# Nanobody substitutions against a glutaredoxin domain-containing protein

Target, from Bacteria candidate phyla: MPKVKRYLIYSTPACVYCRLLKQWLGKSGIAFEEVNVAADPIRGQEMIQRTGQMGVPVSIITFADGREEIVLGFNQAQLKDLLGLGT

Starting nanobody: EVQLVESGGGVVQPGRSLRLSCAASGFTISNYAMHWVRQAPGKGLEWIGNIDSDGTTAYNPSLKSLVTISRDDSTNTLYLQMNSLRAEDTAIYYCAKVEITEGTPDAEIVTFYWGKGTLVTVSS

Computed backbone of the complex, before any changes:
């Protein structure tokens, strides 16, 4: 079972899918940090440079072994697989 | 075409004040969050603050007492007032527009537009 060291979300306050992702992570018992890219153009530009994507939410998941995974949007199937949550 | 042109930079003495302008074209400035960001020589980008579409401002806590962001909707211009300038305030100053549009699916699109910057040098 991969152990999450850090879960970072790039988001905006008005983003419906960002809110749904945060709710889903909370229900799943996964702690996360959030960057509001509408209020932080430096971190928003960082998101685009790291991922090639302008869409939010963007999740950057760092695992205990140092592996980093990037998930674009609220992709539950991908997240369940990466986080070892089953179903 | 979205364009942002900063002006008002130059050489100023420590302790003085300076007002920078960002002339916007291709969009209405009051419909978007607008930001000021700076980059000192050899340093990374530092966020100064923003003004939201409703006129609400927010600032970097380390700069809060030294800066004021405002806008003039009639001239479509964003301003940065800087006071009590210090040598460490030497930087290229940029304005930025953040645009959020409907995305698909599971995402919203965030687009950033940056100006070319204006150089401020604080030197005795």
């Amino acid at each position: 079972m991969p152990k999450v060291k850090r879960y970072l979300i790039y988001s905006t306050p008005a983003c419906v899918y960002c809110r749904l992702l945060k709710q889903w992570l909370g229900k799943s018992g996964i702690a996360f940090e959030e960057v509001n890219v509408a209020a932080d153009p430096i971190r928003g530009q960082e998101m685009i440079q790291r991922t090639g994507q302008m869409g939010v939410p963007v999740s950057i998941i760092t695992f205990a072994d140092g592996r980093e995974e990037i998930v674009l949007g609220f992709n539950q199937a991908q997240l369940k697989d990466l986080l070892g949550l089953g179903t | 075409e979205v364009q942002l042109v900063e002006s008002g930079g130059g050489v100023v003495q420590p302790g003085r004040s300076l007002r920078l302008s960002c002339a916007a074209s291709g969009f209405t400035i009051s419909n978007y969050a607008m930001h000021w960001v700076r980059q000192a020589p050899g340093k990374g980008l530092e966020w100064i603050g923003n003004i939201d579409s409703d006129g609400t401002t927010a600032y970097n806590p380390s700069l809060k007492s030294l800066v004021t962001i405002s806008r003039d909707d009639s001239t479509n211009t964003l301003y940065l007032q800087m006071n009590s300038l210090r040598a460490e305030d030497t930087a290229i100053y940029y304005c930025a527009k953040v645009e959020i549009t409907e995305g698909t699916p599971d995402a919203e699109i965030v687009t950033f537009y940056w100006g070319k910057g204006t150089l401020v040098t604080v030197s005795s």

The target site combines loop residues, including Thr12, Ala14, Cys15, Val37 to Asp40 and Met54 to Pro57, with helical Val16, Tyr17 and much of Pro41 to Ile48. Numbering is sequential along each chain and follows no antibody scheme. All structures here are modeled, so read every binding effect as a prediction.

Each round alters the binder's best design so far, the incumbent.

## Round 1: serine in place of Val98

Q: Should I worry that this CDR3 substitution might wreck binding?

A: Yes, binding is predicted to worsen. Serine is smaller and more polar, but neither design docks reliably, so contacts cannot explain the result.

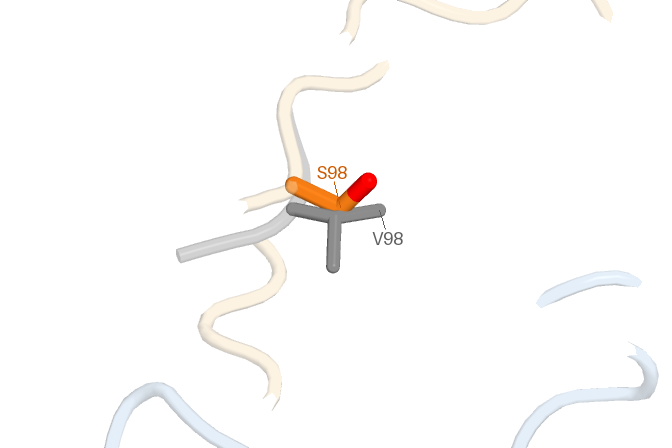
Serine in place of Val98, with the old side chain gray and the new orange; target residues, blue elsewhere, are too distant to draw. These views use one predicted model apiece and draw its polar contacts as dashes; the text goes by what most predictions agree on, which may be fewer bonds.

## Round 2: tryptophan in place of Val98, glutamate in place of Val110

Q: How do these CDR3 substitutions alter the interaction?

A: The predicted interaction is diminished. Added bulk or charge could be responsible, but there is no dependable complex to inspect.

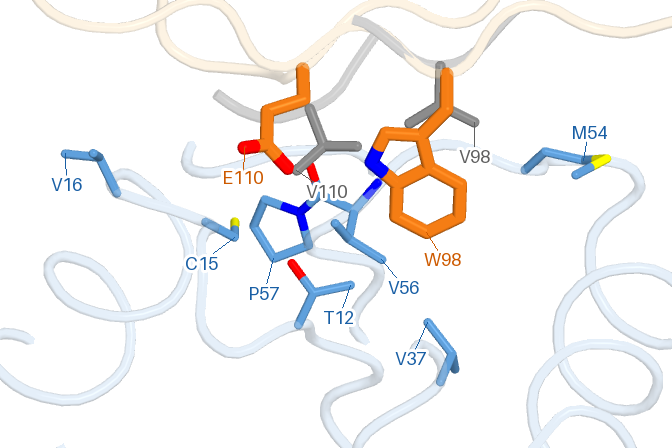
Binder Trp98 and Glu110, with target Thr12, Cys15, Val37, Met54 and Val56.

## Round 3: leucine in place of Ala107

Q: How would you describe the impact on binding?

A: Negligible, the prediction suggests. The larger CDR3 side chain leaves the binder's placement unresolved, and the start remains the incumbent.

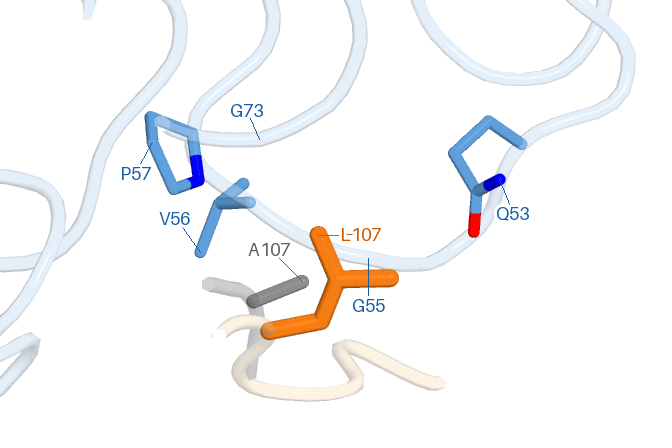
Leucine in place of Ala107, with target Gly55, Val56 and Pro57.

## Round 4: tyrosine in place of His35

Q: Is this CDR1 substitution cause for concern?

A: Yes, weaker binding is expected. Tyrosine brings a larger ring, but with docking still uncertain, the cause is unclear.

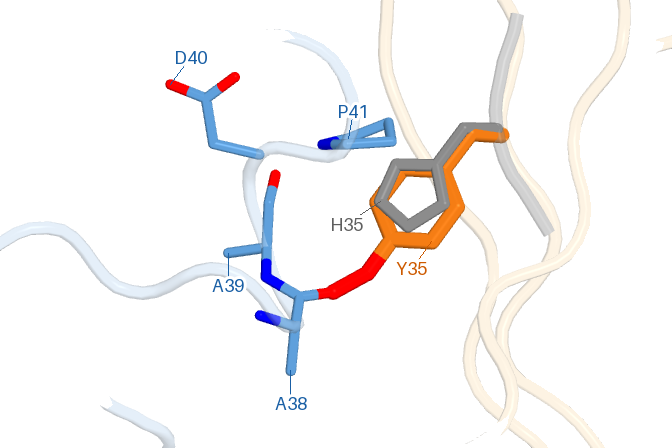
Tyrosine in place of His35, with target Ala38 to Pro41.

## Round 5: arginine in place of Phe112

Q: What does this do to the interaction?

A: It diminishes the modeled interaction. A CDR3 aromatic ring gives way to a positive charge, though no trustworthy contacts explain the loss.

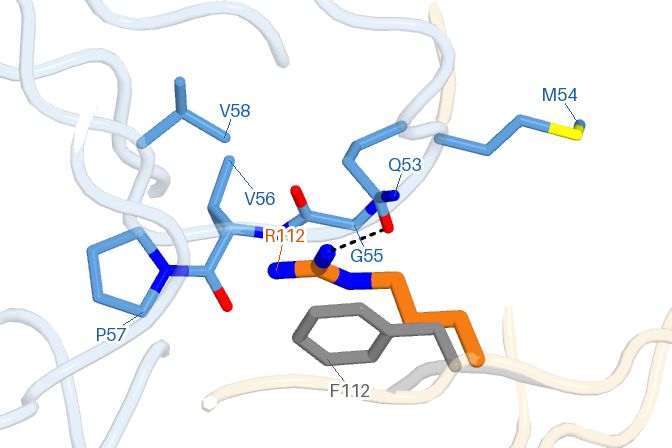
Arginine in place of Phe112, with target Gln53 to Val58.

## Round 6: glycine in place of Asp106

Q: Should I fear for binding here?

A: No, predicted binding improves greatly, and this becomes the incumbent. The binder now docks convincingly, with the backbone of Gly106 in CDR3 hydrogen-bonding to the backbones of target Val16 and Tyr17. Lacking a side chain probably lets glycine approach this helix closely.

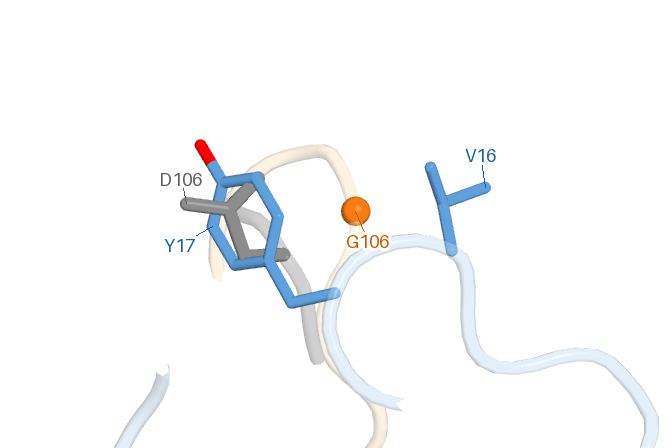
Glycine in place of Asp106, with target Val16 and Tyr17.

## Round 7: tyrosine in place of Phe112

Q: How does this CDR3 substitution affect binding?

A: Positively, by prediction, and it is kept. Phenylalanine lies against target Pro41, Gly44 and Ile48. Tyrosine retains these, reaches target Gln45 and hydrogen-bonds to the backbone of target Val37, presumably through its hydroxyl. That apparently outweighs losing binder Trp47's contact with target Pro41 and binder Pro105's backbone hydrogen bond to target Tyr17.

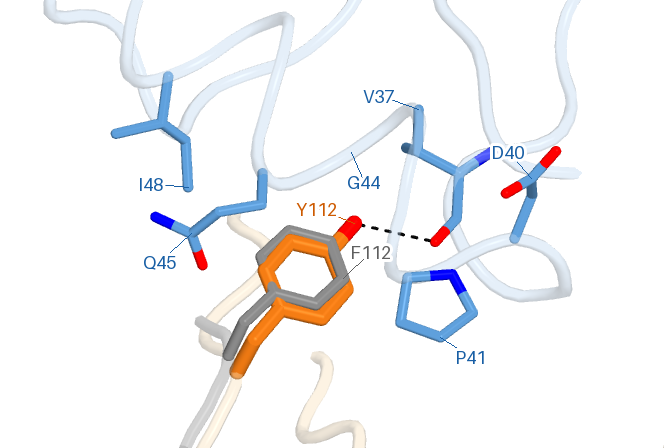
Tyrosine in place of Phe112, with target Val37, Pro41, Gly44, Gln45 and Ile48.

## Round 8: isoleucine in place of His35

Q: How does the interaction respond?

A: It is sharply diminished in the model. Histidine in CDR1 rests against target Ala39 and Pro41, whereas the variant has no reliable placement. Since tyrosine also fares worse, histidine's particular size and polarity may matter.

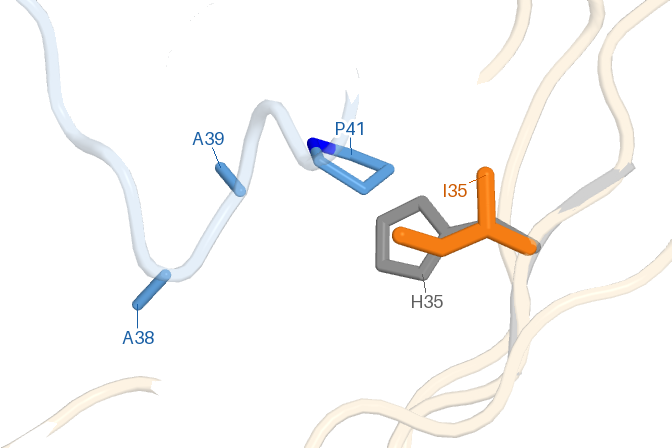
Isoleucine in place of His35, with target Ala38, Ala39 and Pro41.

## Round 9: tryptophan in place of Val98, phenylalanine in place of Glu108

Q: What impact does this CDR3 pair have?

A: A strongly negative one is predicted. In the incumbent, Val98 touches target Ala38 and Pro41. Glu108 hydrogen-bonds to target Thr12, contacts Ala14 and Cys15, and pairs backbones with Val56. The variant no longer docks convincingly, perhaps through crowding, but neither ring can be blamed alone.

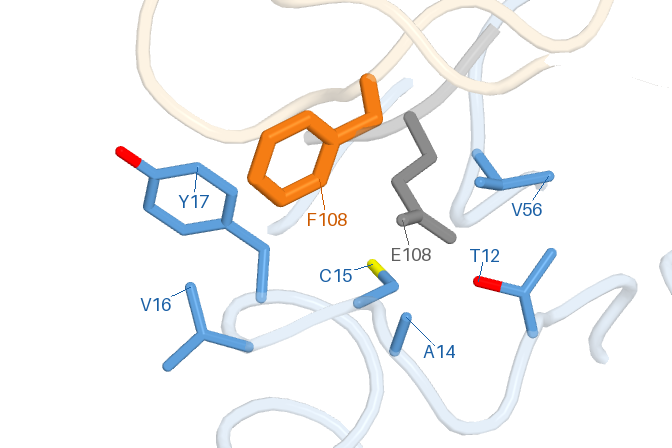
Phenylalanine in place of Glu108, with target Thr12, Ala14, Cys15 and Val56.

## Round 10: valine in place of Glu108, methionine in place of Ile109

Q: Might these CDR3 substitutions harm binding?

A: Yes, binding is expected to weaken. Valine keeps the backbone bond to target Val56 and contact with Cys15, but loses Thr12 and Ala14. Methionine, like isoleucine, touches target Met54. Binder Gly106 also loses its backbone bonds, suggesting that the pair shifts the loop.

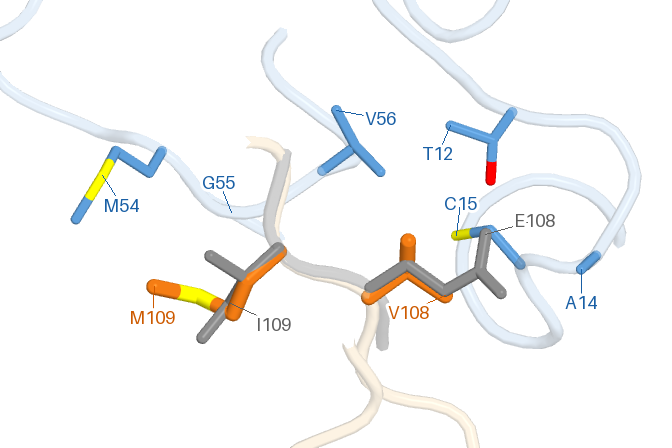
Binder Val108 and Met109, with target Thr12, Cys15, Met54 and Val56.

## Round 11: aspartate in place of Gly106, tyrosine in place of Ile109

Q: How does this pair alter the interaction?

A: The computed interaction is diminished. Aspartate touches target Val16 and Tyr17 without glycine's backbone bonds, a plausible cause. Tyrosine keeps target Met54 and adds Gly55, but its own effect is unknown.

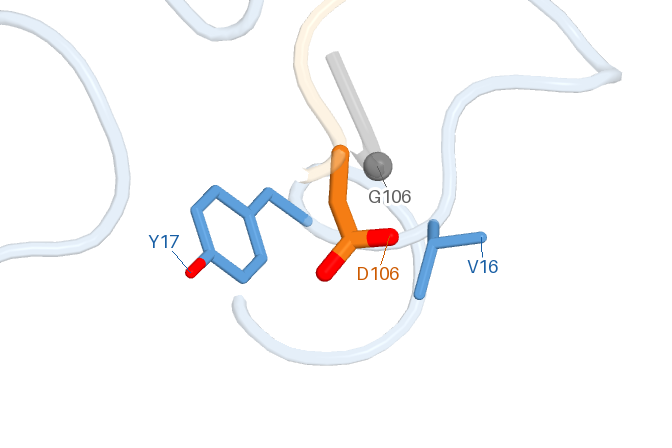
Aspartate in place of Gly106, with target Val16 and Tyr17.

## Round 12: leucine in place of Gly106, glutamine in place of Ile109

Q: How would you rate their impact?

A: Negative, according to the model. Leucine likewise trades backbone bonds for simple contact with target Val16 and Tyr17. Glutamine reaches target Gly55 as well as Met54, and binder Trp47 regains target Pro41, apparently without compensating.

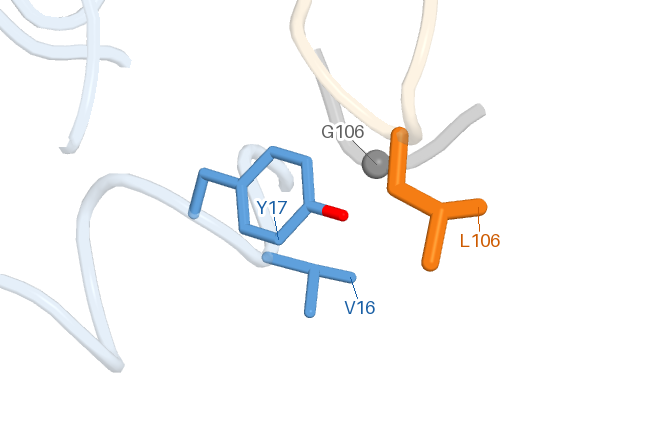
Leucine in place of Gly106, with target Val16 and Tyr17.

## Round 13: glutamate in place of Gly106

Q: Should this substitution worry me?

A: Yes, predicted binding falls. Glutamate leans on target Tyr17, and the backbone bonds disappear. This isolated change supports the inference that side chains here, charged or hydrophobic, obstruct backbone pairing.

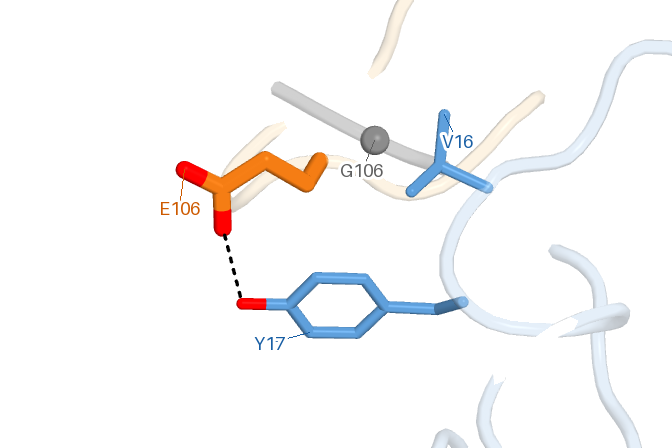
Glutamate in place of Gly106, with target Val16 and Tyr17.

## Round 14: threonine in place of Ala107, tyrosine in place of Thr111

Q: What does this CDR3 pair do to the interaction?

A: The predicted interaction is enhanced, and both join the incumbent. Alanine grazes target Tyr17 and Val56; threonine also brushes Cys15 and Pro57. Tyr111 settles against target Met54, which Thr111 only skims. Aromatic rings generally suit methionine, but either substitution could supply the gain.

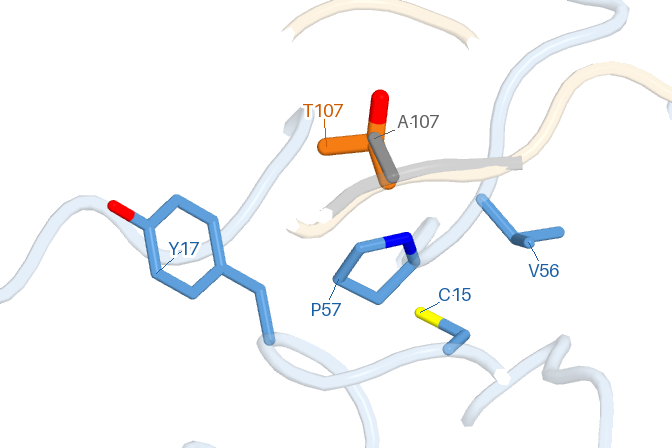
Threonine in place of Ala107, with target Cys15, Tyr17, Val56 and Pro57.

## Round 15: glutamine in place of Glu108

Q: How would you describe this substitution's impact?

A: It is predicted to be negligible, so Glu108 stays. Glutamine preserves the hydrogen bonds to target Thr12 and Val56 and the contacts with Ala14 and Cys15. Shape and hydrogen bonding seem to matter more than charge.

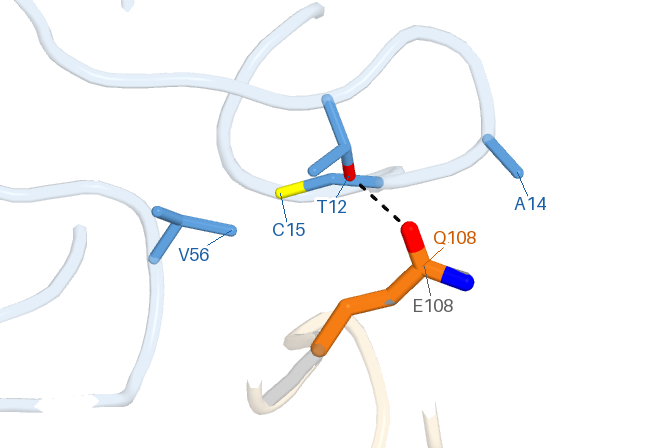
Glutamine in place of Glu108, with target Thr12, Ala14, Cys15 and Val56.

## Round 16: asparagine in place of Tyr112

Q: Could this wreck binding?

A: Yes, modeled binding is far worse, and docking becomes unreliable. Asparagine is probably too short to cover the target helix from Pro41 to Ile48 while reaching the backbone of target Val37.

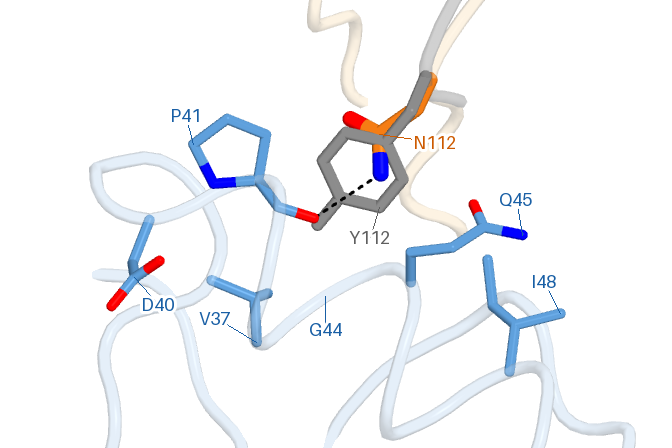
Asparagine in place of Tyr112, with target Val37, Pro41, Gly44, Gln45 and Ile48.

## The final design

The best design comes from round 14 and carries Gly106, Thr107, Tyr111 and Tyr112. It is predicted to bind far better than the start, through a confidently modeled interface.

Final sequence: EVQLVESGGGVVQPGRSLRLSCAASGFTISNYAMHWVRQAPGKGLEWIGNIDSDGTTAYNPSLKSLVTISRDDSTNTLYLQMNSLRAEDTAIYYCAKVEITEGTPGTEIVYYYWGKGTLVTVSS

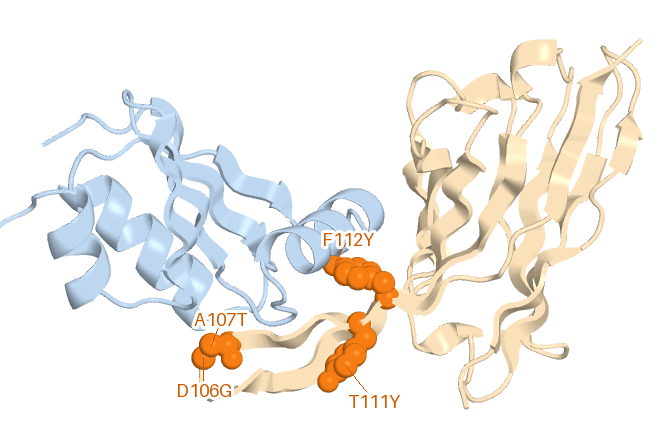
The final complex, target pale blue and binder pale orange, with side chains that differ from the start as orange spheres.

## What this target wants

The predictions favor a CDR3 that pairs backbones with the target: binder Gly106 with target Val16 and Tyr17, Glu108 with target Val56, and Val110 with target Met54. Position 106 does best as glycine, while 108 accepts glutamate or glutamine to reach target Thr12.

They also favor tyrosine at 112, whose ring covers the target helix. Target Pro41 is surrounded by binder His35, Val98, Tyr112 and Trp114, the last also hydrogen-bonding to target Gln45. Hydrophobic contacts complete the interface: binder Ile100 meets target Ala38, framework Val37 and Leu45 meet target Ile42, and binder Ile109 and Tyr111 meet target Met54. Tyr111 is supported only in combination with Thr107.

The models argue against side chains at 106, arginine or asparagine at 112, tyrosine or isoleucine at 35, and serine at 98. Tryptophan at 98, hydrophobic residues at 108, replacements at 109 and glutamate at 110 fare poorly too, but only paired substitutions test them.